The binder covers a patch of the transcriptional regulatory protein TcrA where two helices lie beside a loop, presenting nonpolar and aromatic side chains within a rim of charged ones. It is a minibinder of 64 residues, folded into two helices.

Target sequence: MRLLIVEDEKRLATSLARGLTAEGFAVDVVHDGLEGLHLAGQGLHDLVILDIMLPGMNGYRICAALRAAGHETPILMLTAKDGEYDEAEGLDTGADDYLTKPFSYVVLVARVRALLRRRAGSASPVLTAGTLRMDTAARRVHRGEEEVALTAKEFAVLEQLVLRAGEVVSKADILEHVWDFAYDGDPNIVEVYISTLRRKLGATAIRTVRGAGYRLEAL

Starting binder sequence: DDERDRRRRRFFITLEILFLYLLQRIEKFEKKAENGEKITKKDIKKLIQILLYIIEAILKEFNR

In silico complex, binder last:
């Protein structure tokens, strides 16, 4: 899952990006509203964390512009609770959820995961494919009764395959959704993670479709 | 292992962000003092909210 943070307070943005990267997200950060609108408008992110008070363009206008352009990407707004802004702004901007500053990081993570589940069209935090069960809230994986220990990145790769169970997921799609814009290493890193997932889940768990990508097989 | 490490990282990041908000409050109070401005009830409520979040995070970590 790939997140965009649009936040002009650099220390807060760095702390959020560090935490969310450790959760297994690919995280892009910008500090300007116009740059945030540009990147979010590319449609490459699974969720946008958007501060309201930004240089360039405020978050309300960014959200409205994205919705007017037909982007349905989940948006979590970060607000400074102020009665003047709440009343004067008429806060029906098309955002999916709001979080008031100051906030707990644990609450932010929970809101991000809830919005991502809602986008997938499921209220359940558990993804299933055959005997494979992924609890996306607890970040735990089971194969039948056996828990399988995955790193955050391994979990993120498997999640992409389970979300598209029965479909071929390209190496490029996995790279784009699991690694951020700053990744300039070898794209074959995906093959290393697929190899590790095969070792942990079973040799036949993931099929390579030559020239096209990978498909999760029923276990 | 990974679950314990994840919980520890979330706890420290939670504290880090809450301390950033405390620092922002301290800076605002210093600016108000320099400008001769009065600290409002709203200012005190925000400070109390941050302190309560810090206490809650600590208690949750130690009451496992």
């Amino acid at each position: 899952m790939r997140l965009l943070i649009v936040e002009d307070e650099k220390r807060l943005a760095t702390s959020l990006a560090r935490g969310l990267t450790a959760e297994g997200f690919a995280v892009d950060v910008v500090h300007d509203g116009l740059e945030g609108l540009h990147l979010a408008g590319q449609g490459l992110h699974d969720l946008v964390i958007l501060d309201i008070m930004l240089p360039g363009m405020n978050g309300y206008r960014i959200c409205a512009a994205l919705r007017a352009a037909g982007h349905e990407t989940p948006i979590l707004m970060l607000t400074a609770k102020d009665g003047e802004y709440d009343e004067a702004e008429g806060l029906d901007t098309g955002a999916d959820d709001y979080l008031t500053k100051p906030f707990s990081y644990v609450v932010l993570v929970a809101r991000v995961r809830a919005l991502l589940r809602r986008r997938a069209g499921s209220a359940s935090p558990v993804l299933t494919a055959g005997t494979l069960r992924m609890d996306t809230a607890a970040r735990r994986v089971h194969r039948g009764e056996e828990e399988v220990a995955l790193t955050a990145k391994e979990f993120a790769v498997l999640e992409q395959l389970v979300l598209r169970a029965g479909e071929v997921v390209s190496k490029a799609d996995i790279l784009e959704h699991v690694w951020d814009f700053a990744y300039d290493g070898d794209p074959n890193i995906v093959e290393v993670y697929i190899s590790t997932l095969r070792r942990k889940l079973g040799a036949t768990a993931i099929r390579t479709v030559r020239g096209a990508g990978y498909r999760l097989e029923a276990l | 292992d990974d679950e314990r490490d994840r919980r520890r990282r979330r706890f420290f990041i939670t504290l880090e962000i809450l301390f950033l908000y405390l620092l922002q409050r301290i800076e605002k109070f210093e600016k108000k003092a320099e400008n001769g401005e009065k600290i409002t009830k709203k200012d005190i409520k925000k400070l109390i909210q941050i302190l309560l979040y810090i206490i809650e995070a600590i208690l949750k970590e130690f009451n496992r």

All structures and outcomes here are predictions from a structural model, plausible but untested by experiment.

At the start, the binder's first helix makes most of the contacts. Its Ile13, Ile17 and Leu20 run along the target helix that carries Arg11, Leu12 and Gly19, while its Tyr21 meets the target loop from Lys101 to Phe103. Binder residues Glu3, Arg10 and Glu16 form salt bridges with the target's Arg140, Glu23 and Arg18, respectively. From the binder's second helix, Gln49, Ile50 and Tyr53 gather around target Pro102.

## Variant 1: R10Y and I13L

Together, R10Y and I13L likely make the binder neither tighter nor looser than the starting design. On the first helix, Tyr10 replaces the salt bridge to target Glu23 with a hydrogen bond and reaches target Val106 and Val109. Leu13 touches target Gly19 and Tyr105, as isoleucine does. The binder's Arg9 picks up a salt bridge to Glu23, which may offset the one lost. Neither mutation is kept.

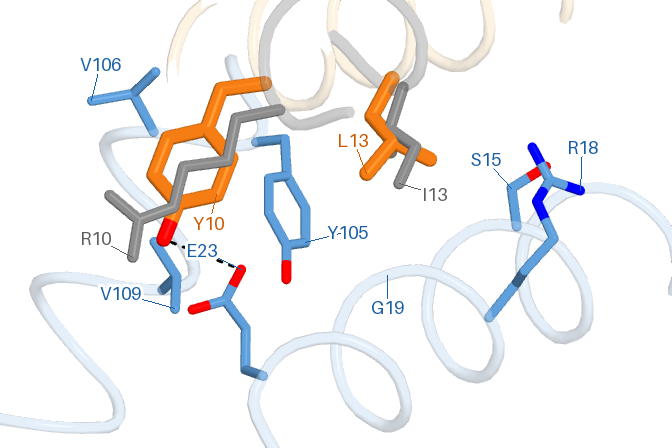
R10Y and I13L, with old side chains in gray, new ones in orange, and target residues including Gly19, Glu23 and Tyr105 in blue. Here and below, any dashes link polar atoms that lie close in one sampled model; the discussion ignores those that don't recur across predictions.

## Variant 2: E16L

Versus the starting design, E16L is predicted to bind worse. The binder's Glu16 forms a hydrogen bond with target Ser15 and a salt bridge with target Arg18, and leucine can make neither. Their loss is a plausible cause, although the model cannot place this variant reliably. Glu16 stays.

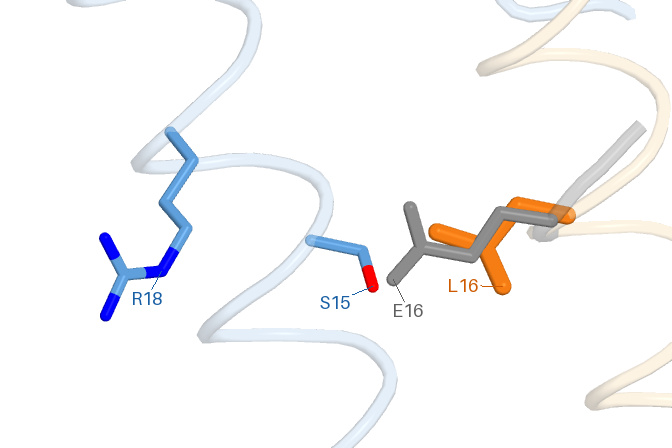
E16L beside target Ser15 and Arg18.

## Variant 3: Y21F

Relative to the starting design, Y21F makes the predicted interaction with the target far stronger. The ring at binder position 21 still rests against target Lys101, Pro102 and Phe103, and now also reaches target Leu12. Phenylalanine is tyrosine without the hydroxyl, a group that is costly to bury without a hydrogen-bond partner. Removing it probably lets the ring settle into this largely nonpolar site. This becomes the best design so far.

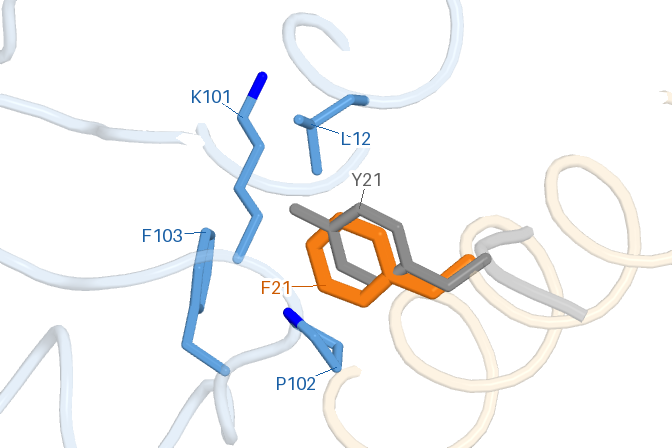
Y21F among target Leu12, Lys101, Pro102 and Phe103.

## Variant 4: E16L and Y53H

Computed binding after E16L and Y53H is weaker than in the best design so far. Leucine at binder position 16 only grazes target Ser15, losing both the hydrogen bond to it and the salt bridge to target Arg18. On the second helix, His53 preserves tyrosine's contact with target Phe103. E16L is unfavorable alone in variant 2 and may explain the decline, but the histidine's share is unknown. Both are discarded.

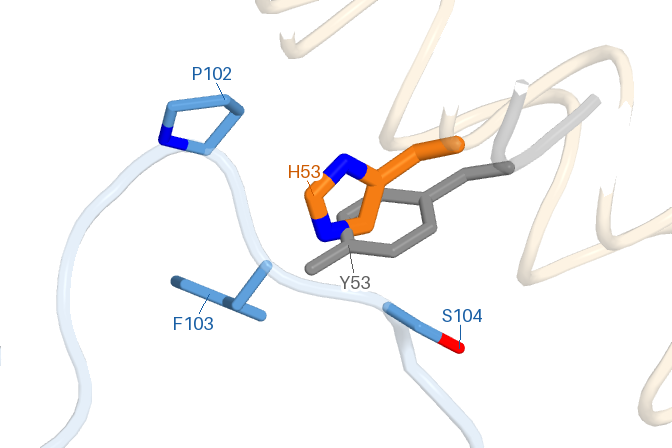
Y53H near target Pro102, Phe103 and Ser104.

## Variant 5: R10Y

Carrying R10Y, the binder is expected to underperform the best design so far. Tyr10 escapes arginine's closeness to the like charge of target Arg113 and adds contacts with target Val106 and Val109, but offers target Glu23 a hydrogen bond in place of a salt bridge. The binder's Arg6 now pairs with Glu23, and in turn comes close to Arg113. The added nonpolar contact apparently does not repay this exchange, so Arg10 remains.

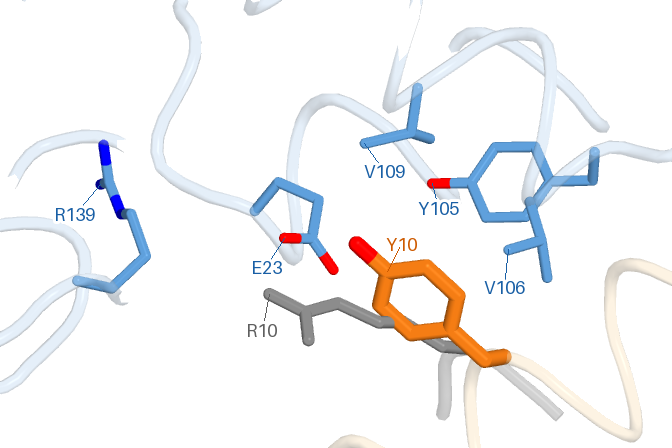
R10Y with target Glu23, Tyr105, Val106 and Val109.

## Variant 6: Y53R

The Y53R variant is dropped, as it is predicted to bind worse than the best design so far. The binder's Tyr53 leans against target Phe103, whereas Arg53 merely brushes target Pro102 and Ser104. Binder Gln49 also loses contact with Pro102. A flexible, charged side chain seems to cover this nonpolar stretch of loop less well than a tyrosine ring.

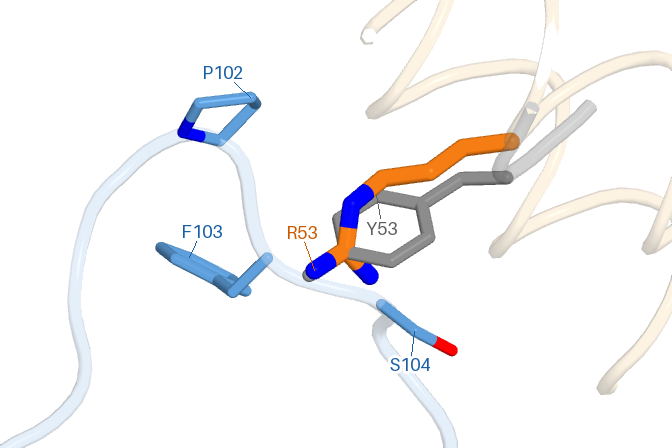
Y53R beside target Pro102, Phe103 and Ser104.

## Variant 7: L59I

L59I likely leaves the binder neither tighter nor looser than the best design so far. Position 59, on the binder's second helix, has no lasting contact with the target as either residue. A conservative exchange outside the interface has little to act on, and it is not retained.

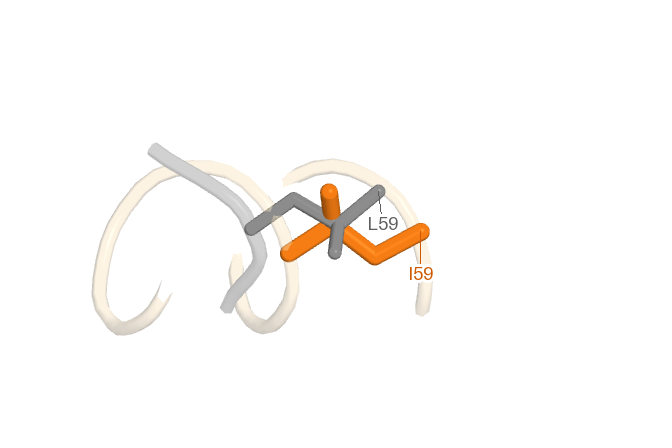
L59I, with no target residue near enough to be drawn.

## Variant 8: R10A and E16D

Versus the best design so far, the variant with R10A and E16D binds worse in the model. Ala10 gives up the salt bridge to target Glu23 and hardly reaches target Tyr105. Asp16, one methylene shorter than glutamate, keeps the hydrogen bond to target Ser15 but loses the salt bridge to target Arg18. A charge needs reach as well as a complementary sign. Either loss could explain the result, and neither mutation is kept.

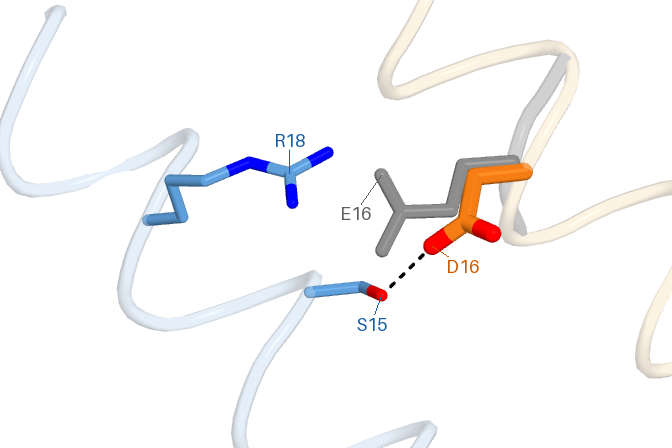
E16D next to target Ser15 and Arg18.

## Variant 9: R6S

Relative to the best design so far, R6S makes the modelled interaction neither stronger nor weaker. Arg6, early in the binder's first helix, only skims target Arg139, and Ser6 finds no steady partner. A salt bridge appears between binder Glu3 and target Arg140 without evident net benefit. Arg6 is left in place.

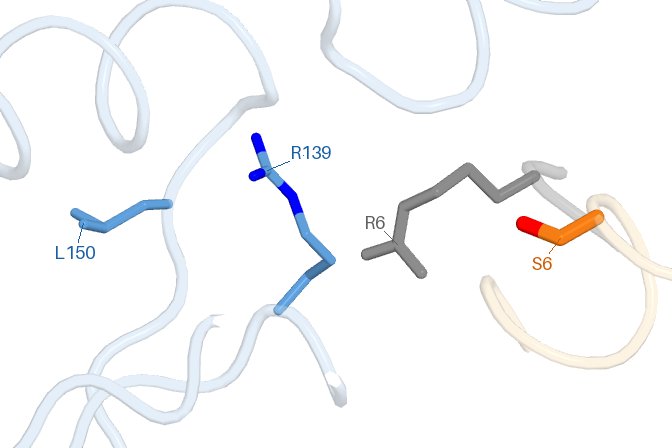
R6S near target Arg139 and Leu150.

## Variant 10: L20I

Predicted binding after L20I is stronger than in the best design so far. The binder's Leu20 lies against target Arg11; Ile20 holds that contact and adds target Leu12. Isoleucine is the same size as leucine but branches closer to the backbone, which appears to fill space beside a target residue already touched by binder Ile17 and Phe21. L20I is carried forward with Y21F.

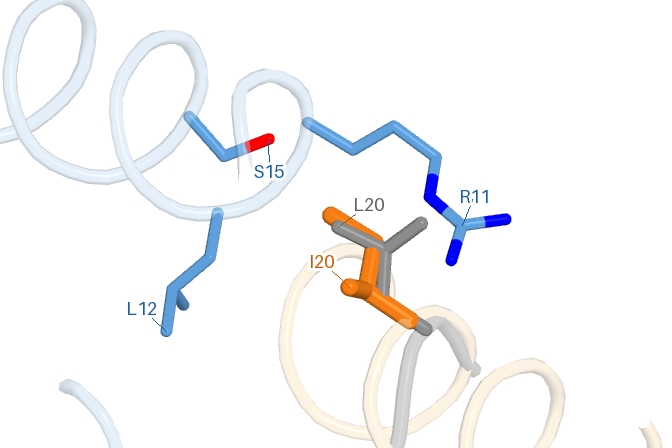
L20I with target Arg11, Leu12 and Ser15.

## Variant 11: I13F

With I13F, the binder is expected to roughly match the best design so far in binding the target. Phe13 keeps the contacts with target Gly19 and Tyr105 and extends to target Arg18. Meanwhile, binder Ile17 loses touch with target Ser15, and binder Tyr53 with target Phe103. The local gain and the losses elsewhere may cancel, and Ile13 stays.

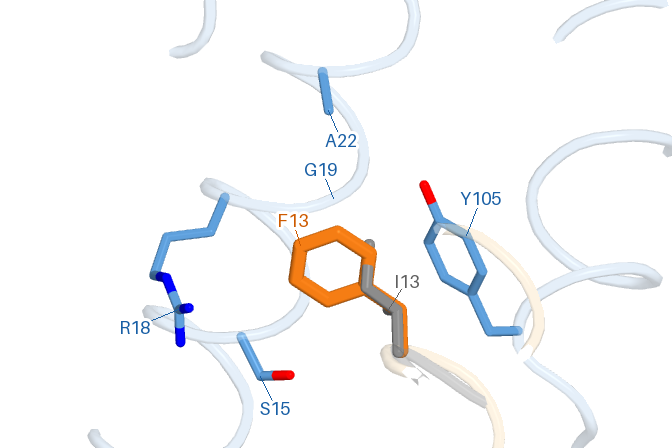
I13F among target Ser15, Arg18, Gly19, Ala22 and Tyr105.

## Variant 12: D1F and T14I

The variant with D1F and T14I is set aside, with weaker predicted binding than the best design so far. Binder position 1 has no stable target contact before or after. Thr14 lightly touches target Ser104, Tyr105 and Val106, and Ile14 sits more firmly against the latter two, while binder Tyr53 loses contact with target Pro102. These contacts do not clearly explain the decline or show which mutation causes it.

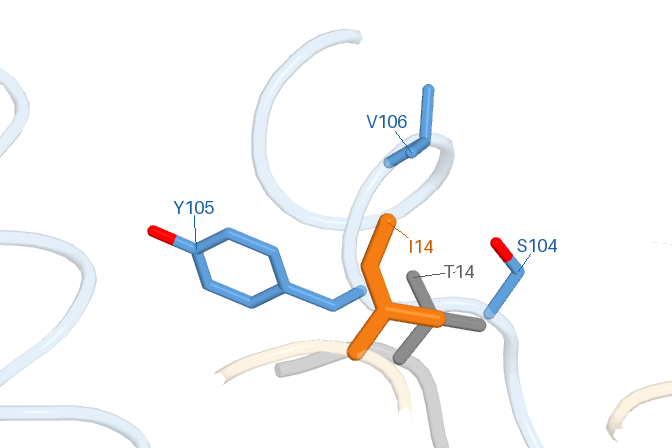
T14I beside target Ser104, Tyr105 and Val106.

## Variant 13: R10Y

R10Y, now in the presence of Ile20, likely makes the binder looser than the best design so far. Tyr10 again trades the salt bridge with target Glu23 for a hydrogen bond, and lies against target Tyr105 and Val106. Binder Ile13 and Tyr53 lose their contacts with target Gly19 and Phe103, respectively. Arginine is retained, and its charge pairing seems worth more than the extra surface. The tie in variant 1 may reflect compensation by binder Arg9, or the other sequence differences there.

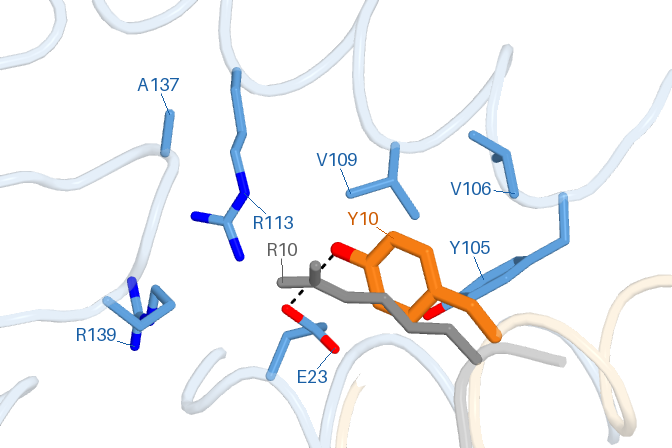
R10Y with target Glu23, Tyr105, Val106 and Arg113.

## Variant 14: I17D

Versus the best design so far, I17D is predicted to bind far worse. The binder's Ile17 occupies the middle of the interface, against target Leu12, Ser15, Leu16 and Tyr105. No dependable bound arrangement emerges for the variant, so its contacts are unknown. Aspartate would remove nonpolar surface and bury a charge with no opposite charge among those neighbors, a probable reason for so large a loss. Ile17 stays.

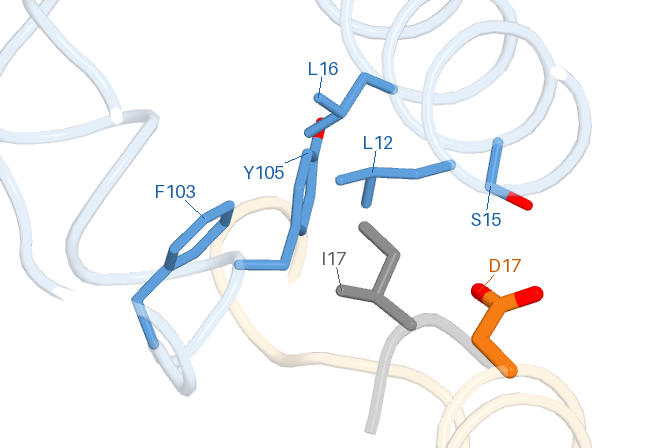
I17D laid onto the earlier design's pose, among target Leu12, Ser15, Leu16, Phe103 and Tyr105.

## Variant 15: Q24Y and Q49V

Relative to the best design so far, Q24Y and Q49V make the computed interaction weaker. Gln24, on the binder's first helix, touches target Glu9 and forms a hydrogen bond with it, whereas Tyr24 makes no persistent contact. On the second helix, Val49 meets target Pro102 as glutamine does. The lost hydrogen bond is the more visible change, but the two effects are not separated. Both glutamines remain.

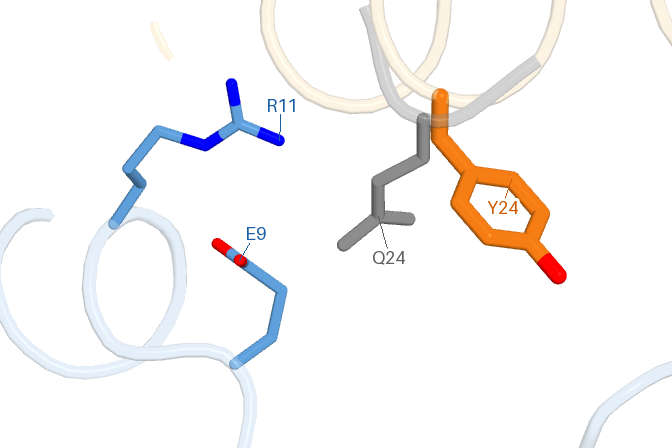
Q24Y near target Glu9 and Arg11.

## Variant 16: E3P and L18Y

Modelled binding after E3P and L18Y is stronger than in the best design so far. The binder's Leu18 scarcely reaches target Phe103, while Tyr18 lies against both Phe103 and Ser104. Pro3 gives up the salt bridge to target Arg140, though proline is often well tolerated at the start of a helix. Binder Ile13 loses contact with target Gly19, binder Tyr53 with target Phe103, and binder Lys46 its hydrogen bond to the backbone of target Ala80. The new aromatic contact may outweigh these losses, but this variant alone cannot divide the credit. Both mutations are carried forward.

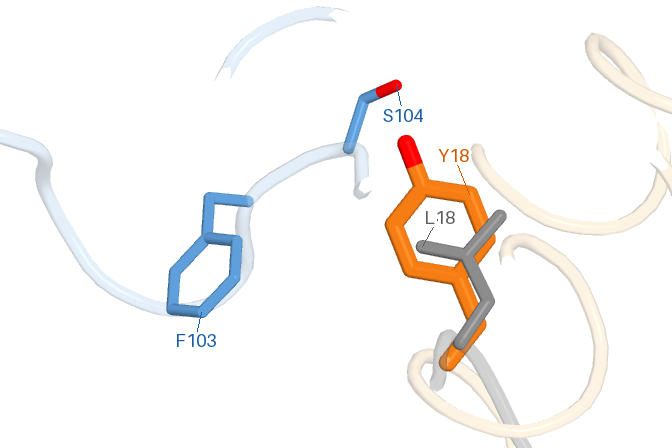
L18Y beside target Phe103 and Ser104.

## Variant 17: I13F and I17F

Carrying I13F and I17F, the binder is predicted to underperform the best design so far. Phe13 adds target Ser15, Arg18 and Gly19 to its contacts, and Phe17 exchanges Ser15 for target Phe103. The whole binder shifts: its Lys46 and Tyr53 gain contacts, while its Arg9 parts from target Ala22 and its Arg10 from target Tyr105. Two large rings a helical turn apart may be too bulky for the original fit. Both isoleucines stay.

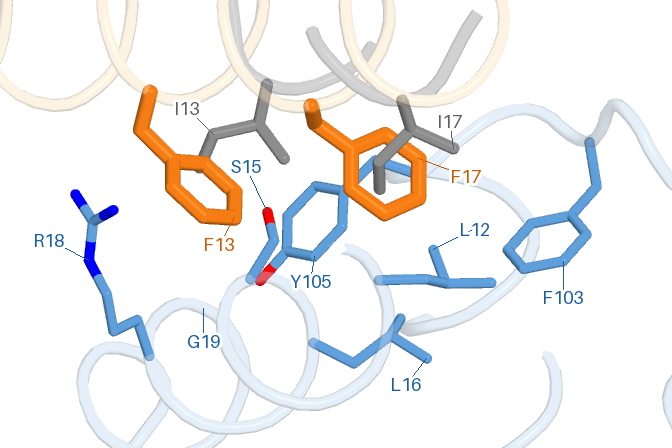
I17F and I13F among target Leu12, Ser15, Leu16, Arg18, Gly19, Phe103 and Tyr105.

## Variant 18: Y18N

The Y18N variant is dropped, since it is expected to bind worse than the best design so far. The small, polar Asn18 only brushes target Phe103, where tyrosine covers both Phe103 and Ser104. Binder Lys46 also loses a salt bridge to target Asp82. Binder Ile13 and Tyr53 regain target Gly19 and Phe103 without making up the difference. This supports a contribution from the Tyr18 ring and leaves that of Pro3 unresolved.

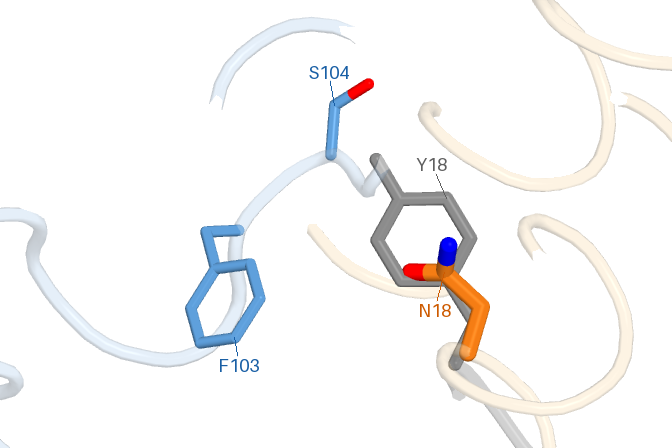
Y18N next to target Phe103 and Ser104.

## What this target wants from a binder

The best design overall is variant 16, which carries E3P, L18Y, L20I and Y21F. It is predicted to bind far better than the starting design, and its interface is modelled with confidence.

Final binder sequence: DDPRDRRRRRFFITLEIYFIFLLQRIEKFEKKAENGEKITKKDIKKLIQILLYIIEAILKEFNR

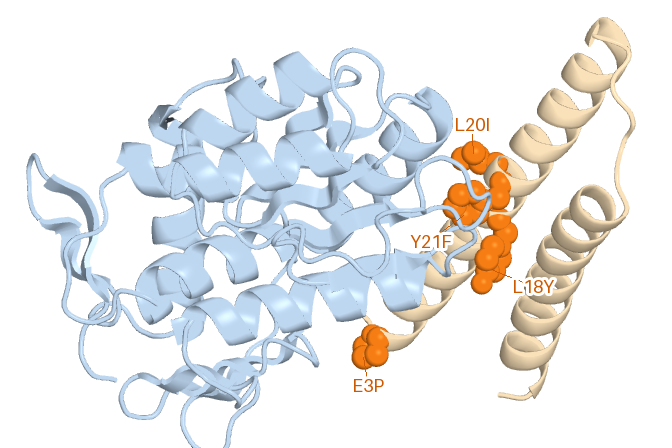
The whole final complex, with the target in pale blue, the binder in pale orange, and side chains that differ from the start as orange spheres.

The predictions favor a nonpolar core on the binder's first helix, with Ile17, Ile20 and Phe21 converging on target Leu12. Small differences matter here: isoleucine is preferred to leucine at position 20, and phenylalanine is strongly preferred to tyrosine at position 21. Beside this core, the target loop favors aromatic cover, with binder Tyr18 against Phe103 and Ser104, and binder Tyr53 joining Ile50 against Pro102.

Around the core, the predictions favor polar side chains long enough to reach their partners. Binder Arg10 pairs with target Glu23, binder Glu16 with target Ser15 and Arg18, and binder Gln24 with target Glu9, although position 24 is never changed alone. Further salt bridges, not probed by mutation, link binder Arg25, Lys28 and Lys46 to target Asp82, and binder Glu27 to target Arg11. Binder positions 6, 13 and 59 appear more tolerant of change.

Above all, the predictions argue against placing aspartate's negative charge at binder position 17. They also disfavor giving up the salt bridges at positions 10 and 16, replacing the rings at 18 and 53 with asparagine and arginine respectively, and putting phenylalanine at both 13 and 17.